Biochemist: The target is a VRR-NUC domain-containing protein from a marine sediment metagenome: MAAKRKAQQQAPISEKAFQAQIVDAARALSWYVFHVYDSRRSSTGFPDLELIRGATMLRLEVKTEDGVVADEQQAYIDRLNQVKYVVADVVRPSHWDEVLDTLKRAAR

The starting antibody Fv, numbered sequentially along its heavy (H:) and light (L:) chains, is: VH: QVQLVQSGAEVKKPGASVKVSCKASGYTFTSLIINWVRQAPGQGLEWIGWIKLSSSATKYNEKFKGRVTMTRDTSISTAYMELSRLRSDDTAVYYCATGPGLLPYNFDYWGQGTLVTVSS VL: DIQMTQSPSSLSASVGDRVTITCKASQNIYEYLAWFQQKPGKAPKALIYSASSLQSGVPSRFSGSGSGTDFTLTISSLQPEDFATYYCQQNFIYPFTFGQGTKLEIK

Predicted starting complex, target first:
């Protein structure tokens, strides 16, 4: 029982599953959540998630651990980080603890 | 638990540049946002800016516009703050600070400070 | 820029006293306020984040309150090691700005 759970917890998580994990935690912690279902029809590099709580906005591009960040995606994230009140980053499953800490600690 | 260790004290002449280093340990370096803050002798604290080490994105206090550059070297877990065209009123202790997560406004951990003295 | 004004600039108190330090922002900063303690020759130490959340490892005699423009740091029972200068910081609008500091002396 414990060994099977440990092995499943170590299996690669899909981008979709990781995104859902972030969304579920954000909603449980009272974040307003927007997410893009079809980024092919929006500006190049537009982040997958928009999370708002208090006066904090997070713009998160969700990737698998090995997922490639296109130069255009990184350029958009860099521009977003120049916008007042916006924090933008690429997040991967290995960053889960940091993401959760962020969702918990952001000022209201 | 994060530890931040800064480079040693520096003495500079007006017009020179200084580059202060901040080595991080005890956390994944590239996930940190490093803030830089200075304190002139007997004075309060002044925010200079931050660097996001995952992407090298920066935000600078406009007071230092054109004179400050923040960089990083992930291979040695080190952030840098360079201040150019130094003036005597740039004499201060320069601190790096950081906190957990993705937010630039967590100042949980501070380096020991680096005294920069600018005198002719 | 948001100005942060602390009161008082300095105070003296005895061990065991309840001490209150105030911080006023020049405009609404919601709960984007932190408190720091600094002892002579040392780096600042974080006490409070998000106006009222106690930093890990900070004694429970420290507490923060307020939102909007008016904020308070309270030490419920002053200890000899609390001799220091205390700073508030707004982190709502760039540039982040600090109050001028409050020097606390122990009688």
């Amino acid at each position: 029982m414990a060994a099977k759970r440990k092995a499943q917890q170590q299996a690669p998580i899909s981008e979709k599953a990781f995104q859902a994990q972030i969304v579920d935690a954000a909603r449980a912690l009272s974040w307003y959540v927007f997410h893009v279902y079809d980024s092919r029809r929006s500006s190049t590099g537009f982040p997958d998630l928009e999370l708002i709580r208090g006066a904090t906005m997070l713009r998160l591009e969700v990737k698998t651990e090995d997922g490639v960040v296109a130069d255009e995606q990184q350029a958009y994230i860099d521009r977003l980080n120049q916008v007042k009140y916006v924090v933008a980053d690429v997040v991967r499953p290995s960053h889960w603890d940091e993401v959760l800490d962020t969702l918990k600690r952001a000022a209201r | 638990q994060v530890q931040l260790v800064q480079s040693g004290a520096e003495v500079k002449k007006p017009g020179a540049s200084v580059k202060v280093s901040c080595k991080a340990s005890g956390y994944t370096f590239t996930s940190l946002i490093i803030n830089w803050v200075r304190q002139a002798p007997g004075q309060g604290l002044e925010w200079i800016g931050w660097i996001k080490l995952s992407s090298s994105a920066t935000k600078y206090n406009e007071k230092f516009k054109g004179r400050v550059t923040m960089t990083r070297d992930t291979s040695i877990s080190t952030a840098y703050m360079e201040l150019s065209r130094l003036r005597s009123d740039d004499t201060a202790v320069y601190y790096c600070a950081t906190g957990p997560g993705l937010l630039p406004y967590n100042f949980d951990y501070w380096g020991q400070g680096t005294l920069v003295t600018v005198s002719s | 820029d948001i100005q942060m004004t602390q009161s008082p600039s300095s105070l003296s108190a005895s061990v065991g006293d309840r001490v209150t330090i105030t911080c006023k922002a020049s405009q609404n900063i919601y709960e984007y306020l932190a408190w720091f303690q600094q002892k002579p020759g040392k780096a600042p130490k974080a006490l409070i984040y998000s106006a009222s959340s106690l930093q890990s490892g900070v004694p429970s005699r420290f507490s923060g309150s307020g939102s909007g423009t008016d904020f308070t740091l309270t030490i419920s029972s002053l200890q000899p090691e609390d001799f220091a200068t205390y700073y508030c910081q707004q982190n709502f609008i760039y540039p982040f700005t600090f109050g001028q500091g409050t020097k606390l002396e122990i009688k």

Structural biologist: The structures and binding outcomes here are all in silico predictions, with nothing measured.

Biochemist: The first trial combines H:Lys52 to Tyr, H:Thr58 to Ser and L:Phe92 to Glu. What happens to complex formation?

Structural biologist: It is predicted to be strongly disfavoured. In the parent sequence, meaning the best design so far, H:Lys52 forms a salt bridge with target Asp89 and H:Thr58 hydrogen-bonds through its backbone to target Gln82. L:Phe92 rests against Ala55 and Tyr85 (unprefixed residues are always the target's). The variant has no reliable pose. Losing the charge pair or the aromatic packing could matter, but the mutations cannot be separated.

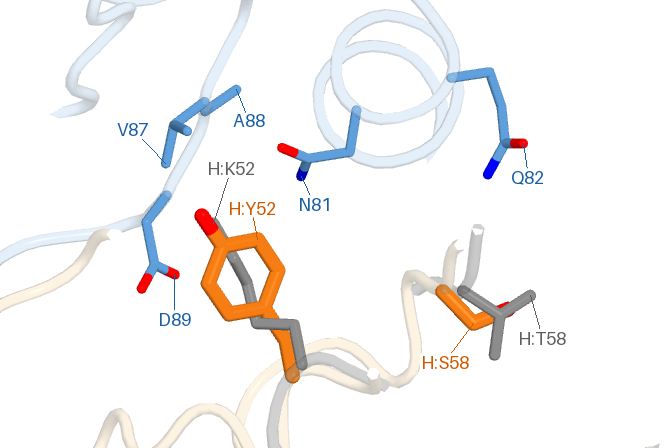
H:Lys52 to Tyr and H:Thr58 to Ser near Gln82, Ala88 and Asp89, with old side chains gray, new ones orange and target residues blue. Each close-up shows one of several predicted models, with close polar atoms joined by dashes; some don't hold up in repeat predictions, and the text doesn't count them.

Biochemist: Does H:Leu103 to Asn improve affinity?

Structural biologist: No, predicted affinity drops sharply. This CDR-H3 leucine lies against Thr102, Arg105 and Ala106, and with asparagine the binder cannot be placed with confidence. The two side chains are similar in size, which suggests that the site needs leucine's nonpolar surface.

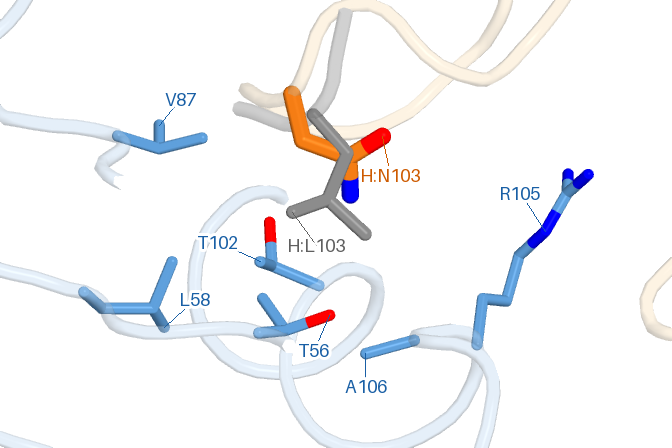
H:Leu103 to Asn, overlaid on the parent pose beside Thr102, Arg105 and Ala106.

Biochemist: Does H:Leu102 to Ser strengthen the binder's hold?

Structural biologist: No, modelled binding gets far weaker, and no dependable pose emerges. The leucine hydrogen-bonds to Thr102 through its backbone, which serine could also do, so that contact does not explain the loss. Its bulk may help shape the loop.

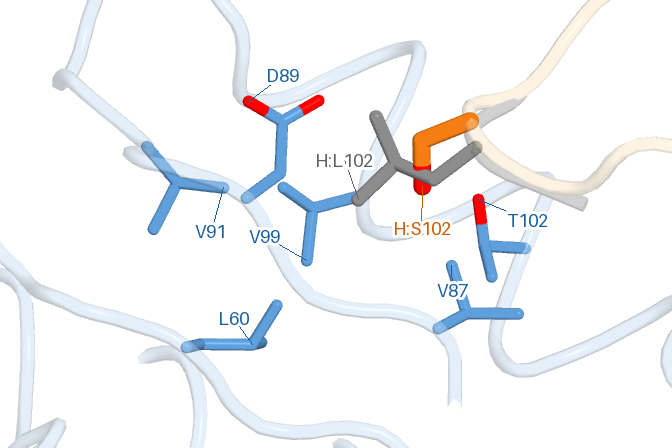
H:Leu102 to Ser, overlaid on the parent pose near Asp89, Val91 and Thr102.

Biochemist: How do H:Lys52 to Asn, H:Gly101 to Gln and L:Tyr32 to Gln affect complex formation?

Structural biologist: It is predicted to be heavily disfavoured, so the parent sequence is still the starting one. L:Tyr32 normally sits against Ala55 and Ala107 and hydrogen-bonds to their backbones and to Thr56, while H:Gly101 grazes Glu98 and Thr102. The variant's placement is uncertain. Removing the ring, crowding the glycine's position or losing the H:Lys52 salt bridge might each contribute.

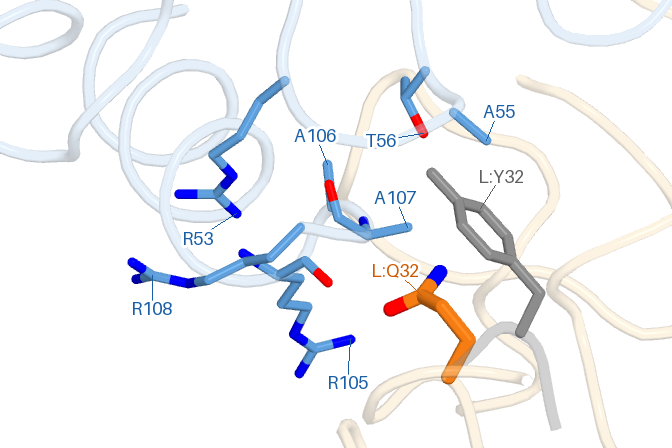
L:Tyr32 to Gln beside Ala55, Thr56 and Ala107.

Biochemist: Is affinity any better with H:Phe29 to Tyr?

Structural biologist: Yes, computed affinity improves, and the mutation is carried forward. The CDR-H1 phenylalanine has no lasting target contact, whereas tyrosine lies against Glu98 and hydrogen-bonds to Asp101. Its hydroxyl plausibly gives the ring a foothold on this acidic helix. Elsewhere, H:Leu102 gains packing with Glu98 and H:Asn106 with Arg105, though L:Ser50 loses its bond to the Arg105 backbone.

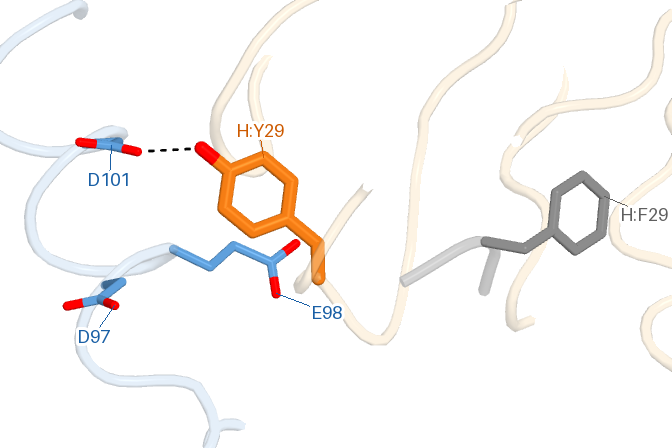
H:Phe29 to Tyr near Glu98 and Asp101, with the earlier binder overlaid on the new pose.

Biochemist: Does L:Ile93 to Asn tighten the hold?

Structural biologist: Yes, it is predicted to strengthen binding, and it joins the parent sequence. The CDR-L3 isoleucine leans on Tyr85, while asparagine both packs against and hydrogen-bonds to Lys84. An amide seems to suit this polar loop residue. L:Glu31 also gains contact with Arg108, and L:Tyr32 renews its bond to the Ala107 backbone.

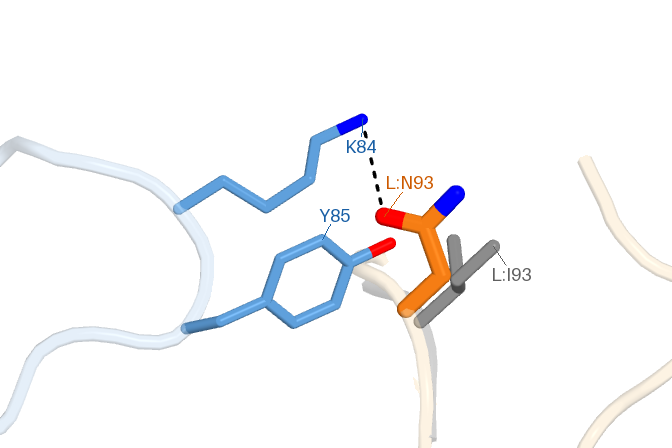
L:Ile93 to Asn beside Lys84 and Tyr85.

Biochemist: What does H:Ser54 to Asn do to complex formation?

Structural biologist: It is predicted to leave it essentially unaffected, so serine stays. This CDR-H2 serine makes no persistent contact, and asparagine only brushes Asp89, apparently too lightly to matter.

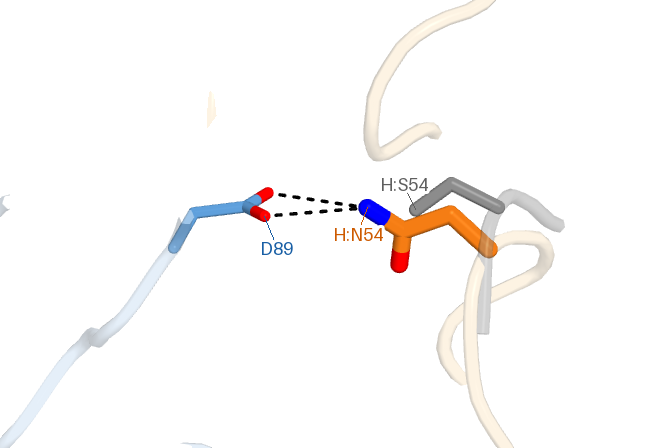
H:Ser54 to Asn near Asp89.

Biochemist: Tell me whether H:Tyr105 to Leu improves affinity.

Structural biologist: No, affinity is expected to drop. The CDR-H3 tyrosine packs against Ala106 and hydrogen-bonds to Thr56 and the Ala107 backbone. Leucine keeps no stable contact, probably because it lacks both the reach and the hydroxyl. H:Leu103 picks up Thr56 and Leu58, but the bonds from H:Tyr29 to Asp101 and H:Thr30 to Glu98 disappear.

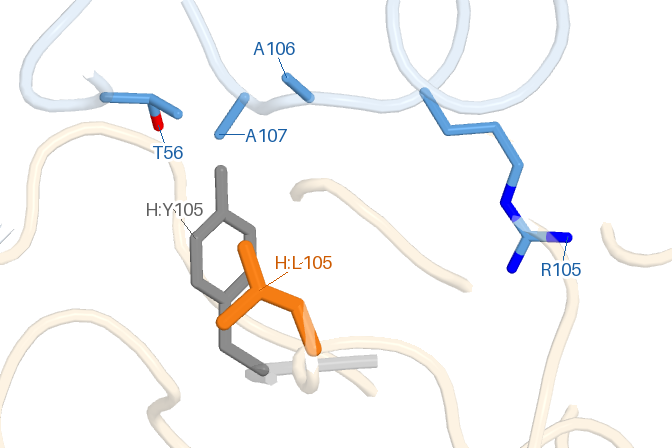
H:Tyr105 to Leu beside Thr56, Ala106 and Ala107.

Biochemist: Do H:Thr28 to Asn, H:Ala57 to Met and L:Ser50 to Gly strengthen binding?

Structural biologist: Yes, modelled binding strengthens, and all three enter the parent sequence. Neither heavy-chain position has a steady contact beforehand. Now H:Met57 in CDR-H2 lies across Asn81 and Gln82, and H:Asn28 skims Ser94 and His95. L:Gly50 gives up serine's packing against Ala107, and L:Tyr32 loses its bond to that residue's backbone. Methionine's longer reach is a plausible explanation, but no trial isolates it.

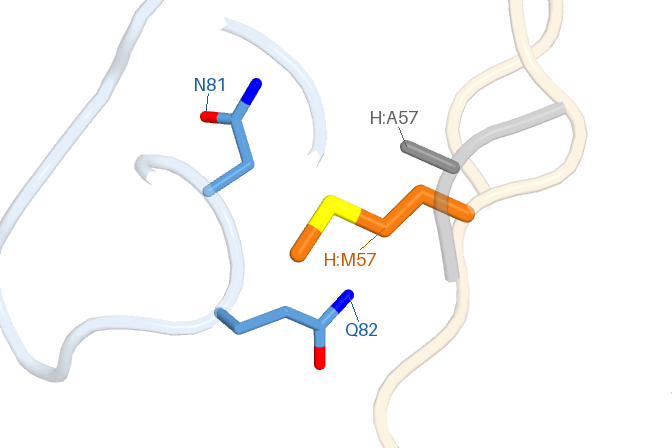
H:Ala57 to Met beside Asn81 and Gln82.

Biochemist: What is the effect of H:Leu103 to Tyr on complex formation?

Structural biologist: It is predicted to be strongly disfavoured. Tyrosine keeps Thr102 and Ala106, adds Leu58 and Val87, and hydrogen-bonds to the Ala106 backbone. However, it no longer packs against Arg105, and H:Tyr105 loses its Thr56 bond and Ala106 packing. The larger ring seems to gain contacts at its neighbour's expense. Taken with the asparagine result, this suggests that both size and nonpolar character matter here.

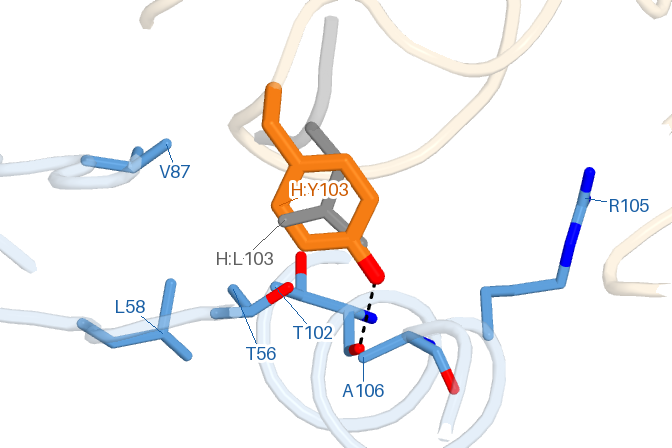
H:Leu103 to Tyr among Leu58, Val87, Thr102 and Ala106.

Biochemist: Does H:Ser31 to Asp raise affinity?

Structural biologist: No, predicted affinity falls. The CDR-H1 serine only just reaches Glu98. Aspartate makes a backbone hydrogen bond to that residue but brings its negative charge close to Asp89, and the repulsion probably outweighs the gain.

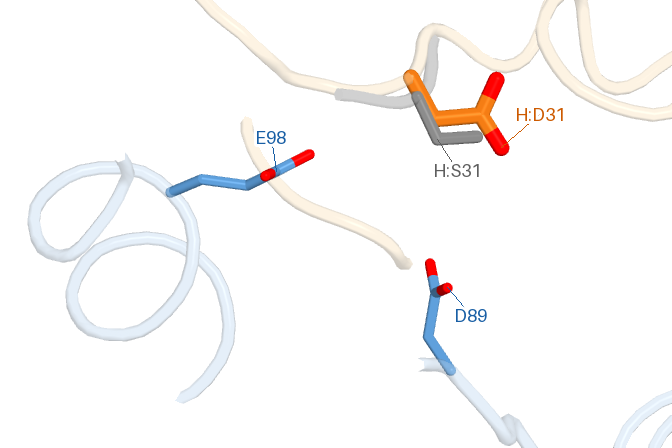
H:Ser31 to Asp near Asp89 and Glu98.

Biochemist: Does H:Ser31 to Thr give a firmer hold?

Structural biologist: No, computed binding gets weaker. Threonine settles against His95, but H:Thr30 loses its own His95 contact, and H:Tyr29 lets go of Glu98 and Asp101. The branched side chain may disturb how the loop sits. Both replacements suggest that a small, neutral residue fits best.

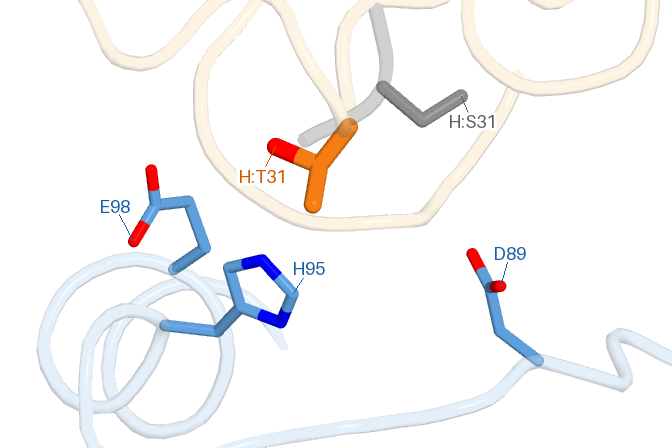
H:Ser31 to Thr near Asp89, His95 and Glu98.

Biochemist: How does complex formation respond to H:Gly101 to Leu, L:Phe92 to Asn and L:Asn93 to Gly?

Structural biologist: It is predicted to be greatly disfavoured, with no trustworthy pose. In the parent sequence, H:Gly101 lightly touches Glu98, Asp101 and Thr102, L:Phe92 covers Ala55 and Tyr85, and L:Asn93 hydrogen-bonds to Lys84 and Tyr85. Leucine may crowd the helix while CDR-L3 loses its grip. Both trials replacing this glycine fare very poorly, though each includes other mutations.

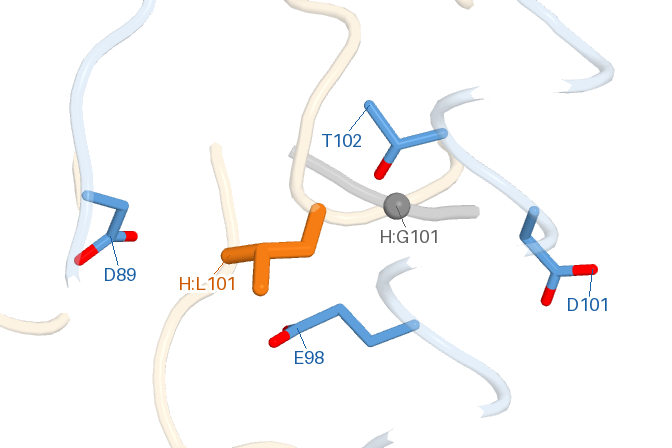
H:Gly101 to Leu, overlaid on the parent pose near Glu98, Asp101 and Thr102.

Biochemist: Do H:Met57 to Pro, H:Asn106 to Gly and L:Phe92 to Leu improve affinity?

Structural biologist: No, predicted affinity is about steady, and the parent sequence stands. H:Pro57 keeps Asn81 but loses Gln82, and L:Leu92 keeps Tyr85 but loses Ala55. H:Gly106 scarcely meets Arg105, where asparagine packs and hydrogen-bonds. Gains elsewhere may compensate: H:Pro104 contacts Val87, L:Tyr30 takes over Ala55, and L:Tyr32 bonds to the Ala107 backbone.

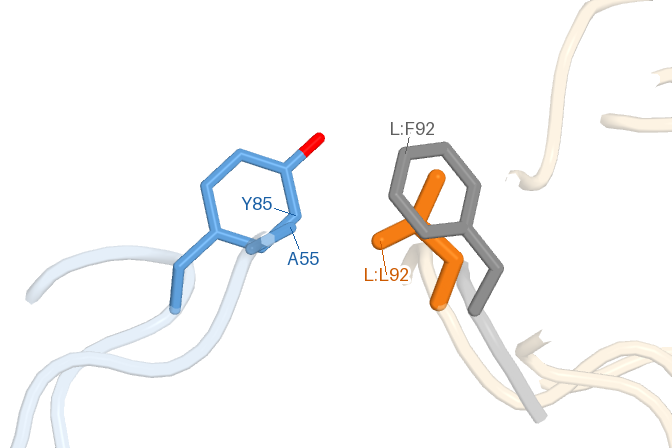
L:Phe92 to Leu beside Ala55 and Tyr85.

Biochemist: Is the hold stronger with H:Pro104 to Thr, H:Tyr105 to Phe and L:Tyr32 to Lys?

Structural biologist: No, binding is predicted to be much weaker. H:Thr104 loses proline's faint contact with Val87. H:Phe105 merely brushes Val87, without tyrosine's contacts at Thr56, Ala106 and Ala107. L:Lys32 still bonds to Thr56 but loses the backbone bonds and the packing against Ala55 and Ala107. Removing both tyrosines from this shared patch is probably costly, though their separate effects are unresolved.

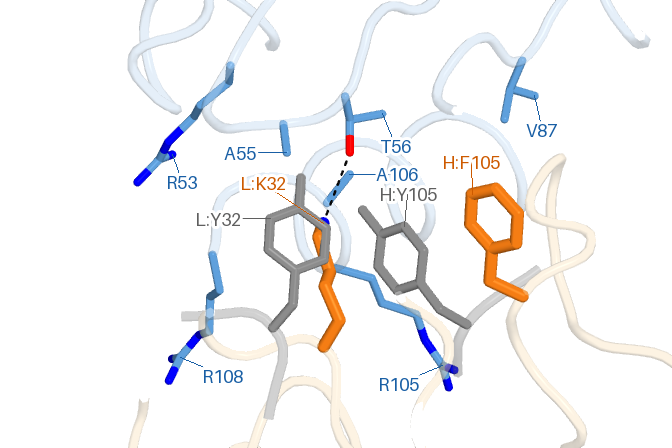
L:Tyr32 to Lys and H:Tyr105 to Phe near Ala55, Thr56, Val87 and Ala106.

Biochemist: What does H:Tyr29 to His mean for complex formation?

Structural biologist: It is predicted to be disfavoured. Histidine still packs against Glu98, but hydrogen-bonds there instead of to Asp101. H:Thr30 loses its contacts with His95 and Glu98, although H:Ser31 gains a bond to Asp89. Since phenylalanine also does worse than tyrosine, reaching Asp101 with a hydroxyl looks important.

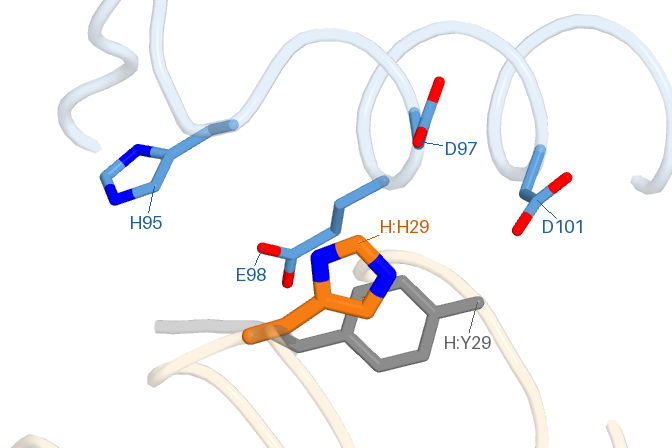
H:Tyr29 to His near His95, Glu98 and Asp101.

Biochemist: Which design comes out best overall?

Structural biologist: The one carrying H:Thr28 to Asn, H:Phe29 to Tyr, H:Ala57 to Met, L:Ser50 to Gly and L:Ile93 to Asn. Its predicted binding is far better than the starting design's, with moderate confidence in the modelled interface. Its sequence is: VH: QVQLVQSGAEVKKPGASVKVSCKASGYNYTSLIINWVRQAPGQGLEWIGWIKLSSSMTKYNEKFKGRVTMTRDTSISTAYMELSRLRSDDTAVYYCATGPGLLPYNFDYWGQGTLVTVSS VL: DIQMTQSPSSLSASVGDRVTITCKASQNIYEYLAWFQQKPGKAPKALIYGASSLQSGVPSRFSGSGSGTDFTLTISSLQPEDFATYYCQQNFNYPFTFGQGTKLEIK

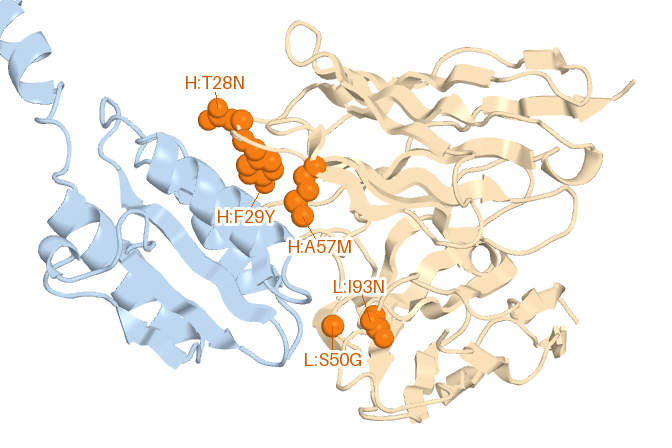
The whole final complex, with the target pale blue, the binder pale orange and side chains that differ from the start as orange spheres.

Biochemist: What does this target want from a binder?

Structural biologist: The predictions favour leucines at H:102 and H:103 beside Thr102, and tyrosine at H:105 for packing and hydrogen bonds around Thr56, Ala106 and Ala107. L:Tyr32 appears to share that job, though it is never mutated alone. They also favour tyrosine at H:29 to reach Asp101, and asparagine at L:93 for Lys84 and Tyr85. The best design keeps opposite charges paired, H:Lys52 with Asp89 and H:Asp108 with Arg105. It also has nonpolar side chains at H:57 and L:92, whose exact identity seems less critical.

The predictions argue against small or polar replacements for the leucines, tyrosine at H:103, leucine at H:105, histidine at H:29, and acidic or branched residues at H:31. More tentatively, they discourage bulk at H:101. A new contact seems to help little if it displaces those its neighbours already make.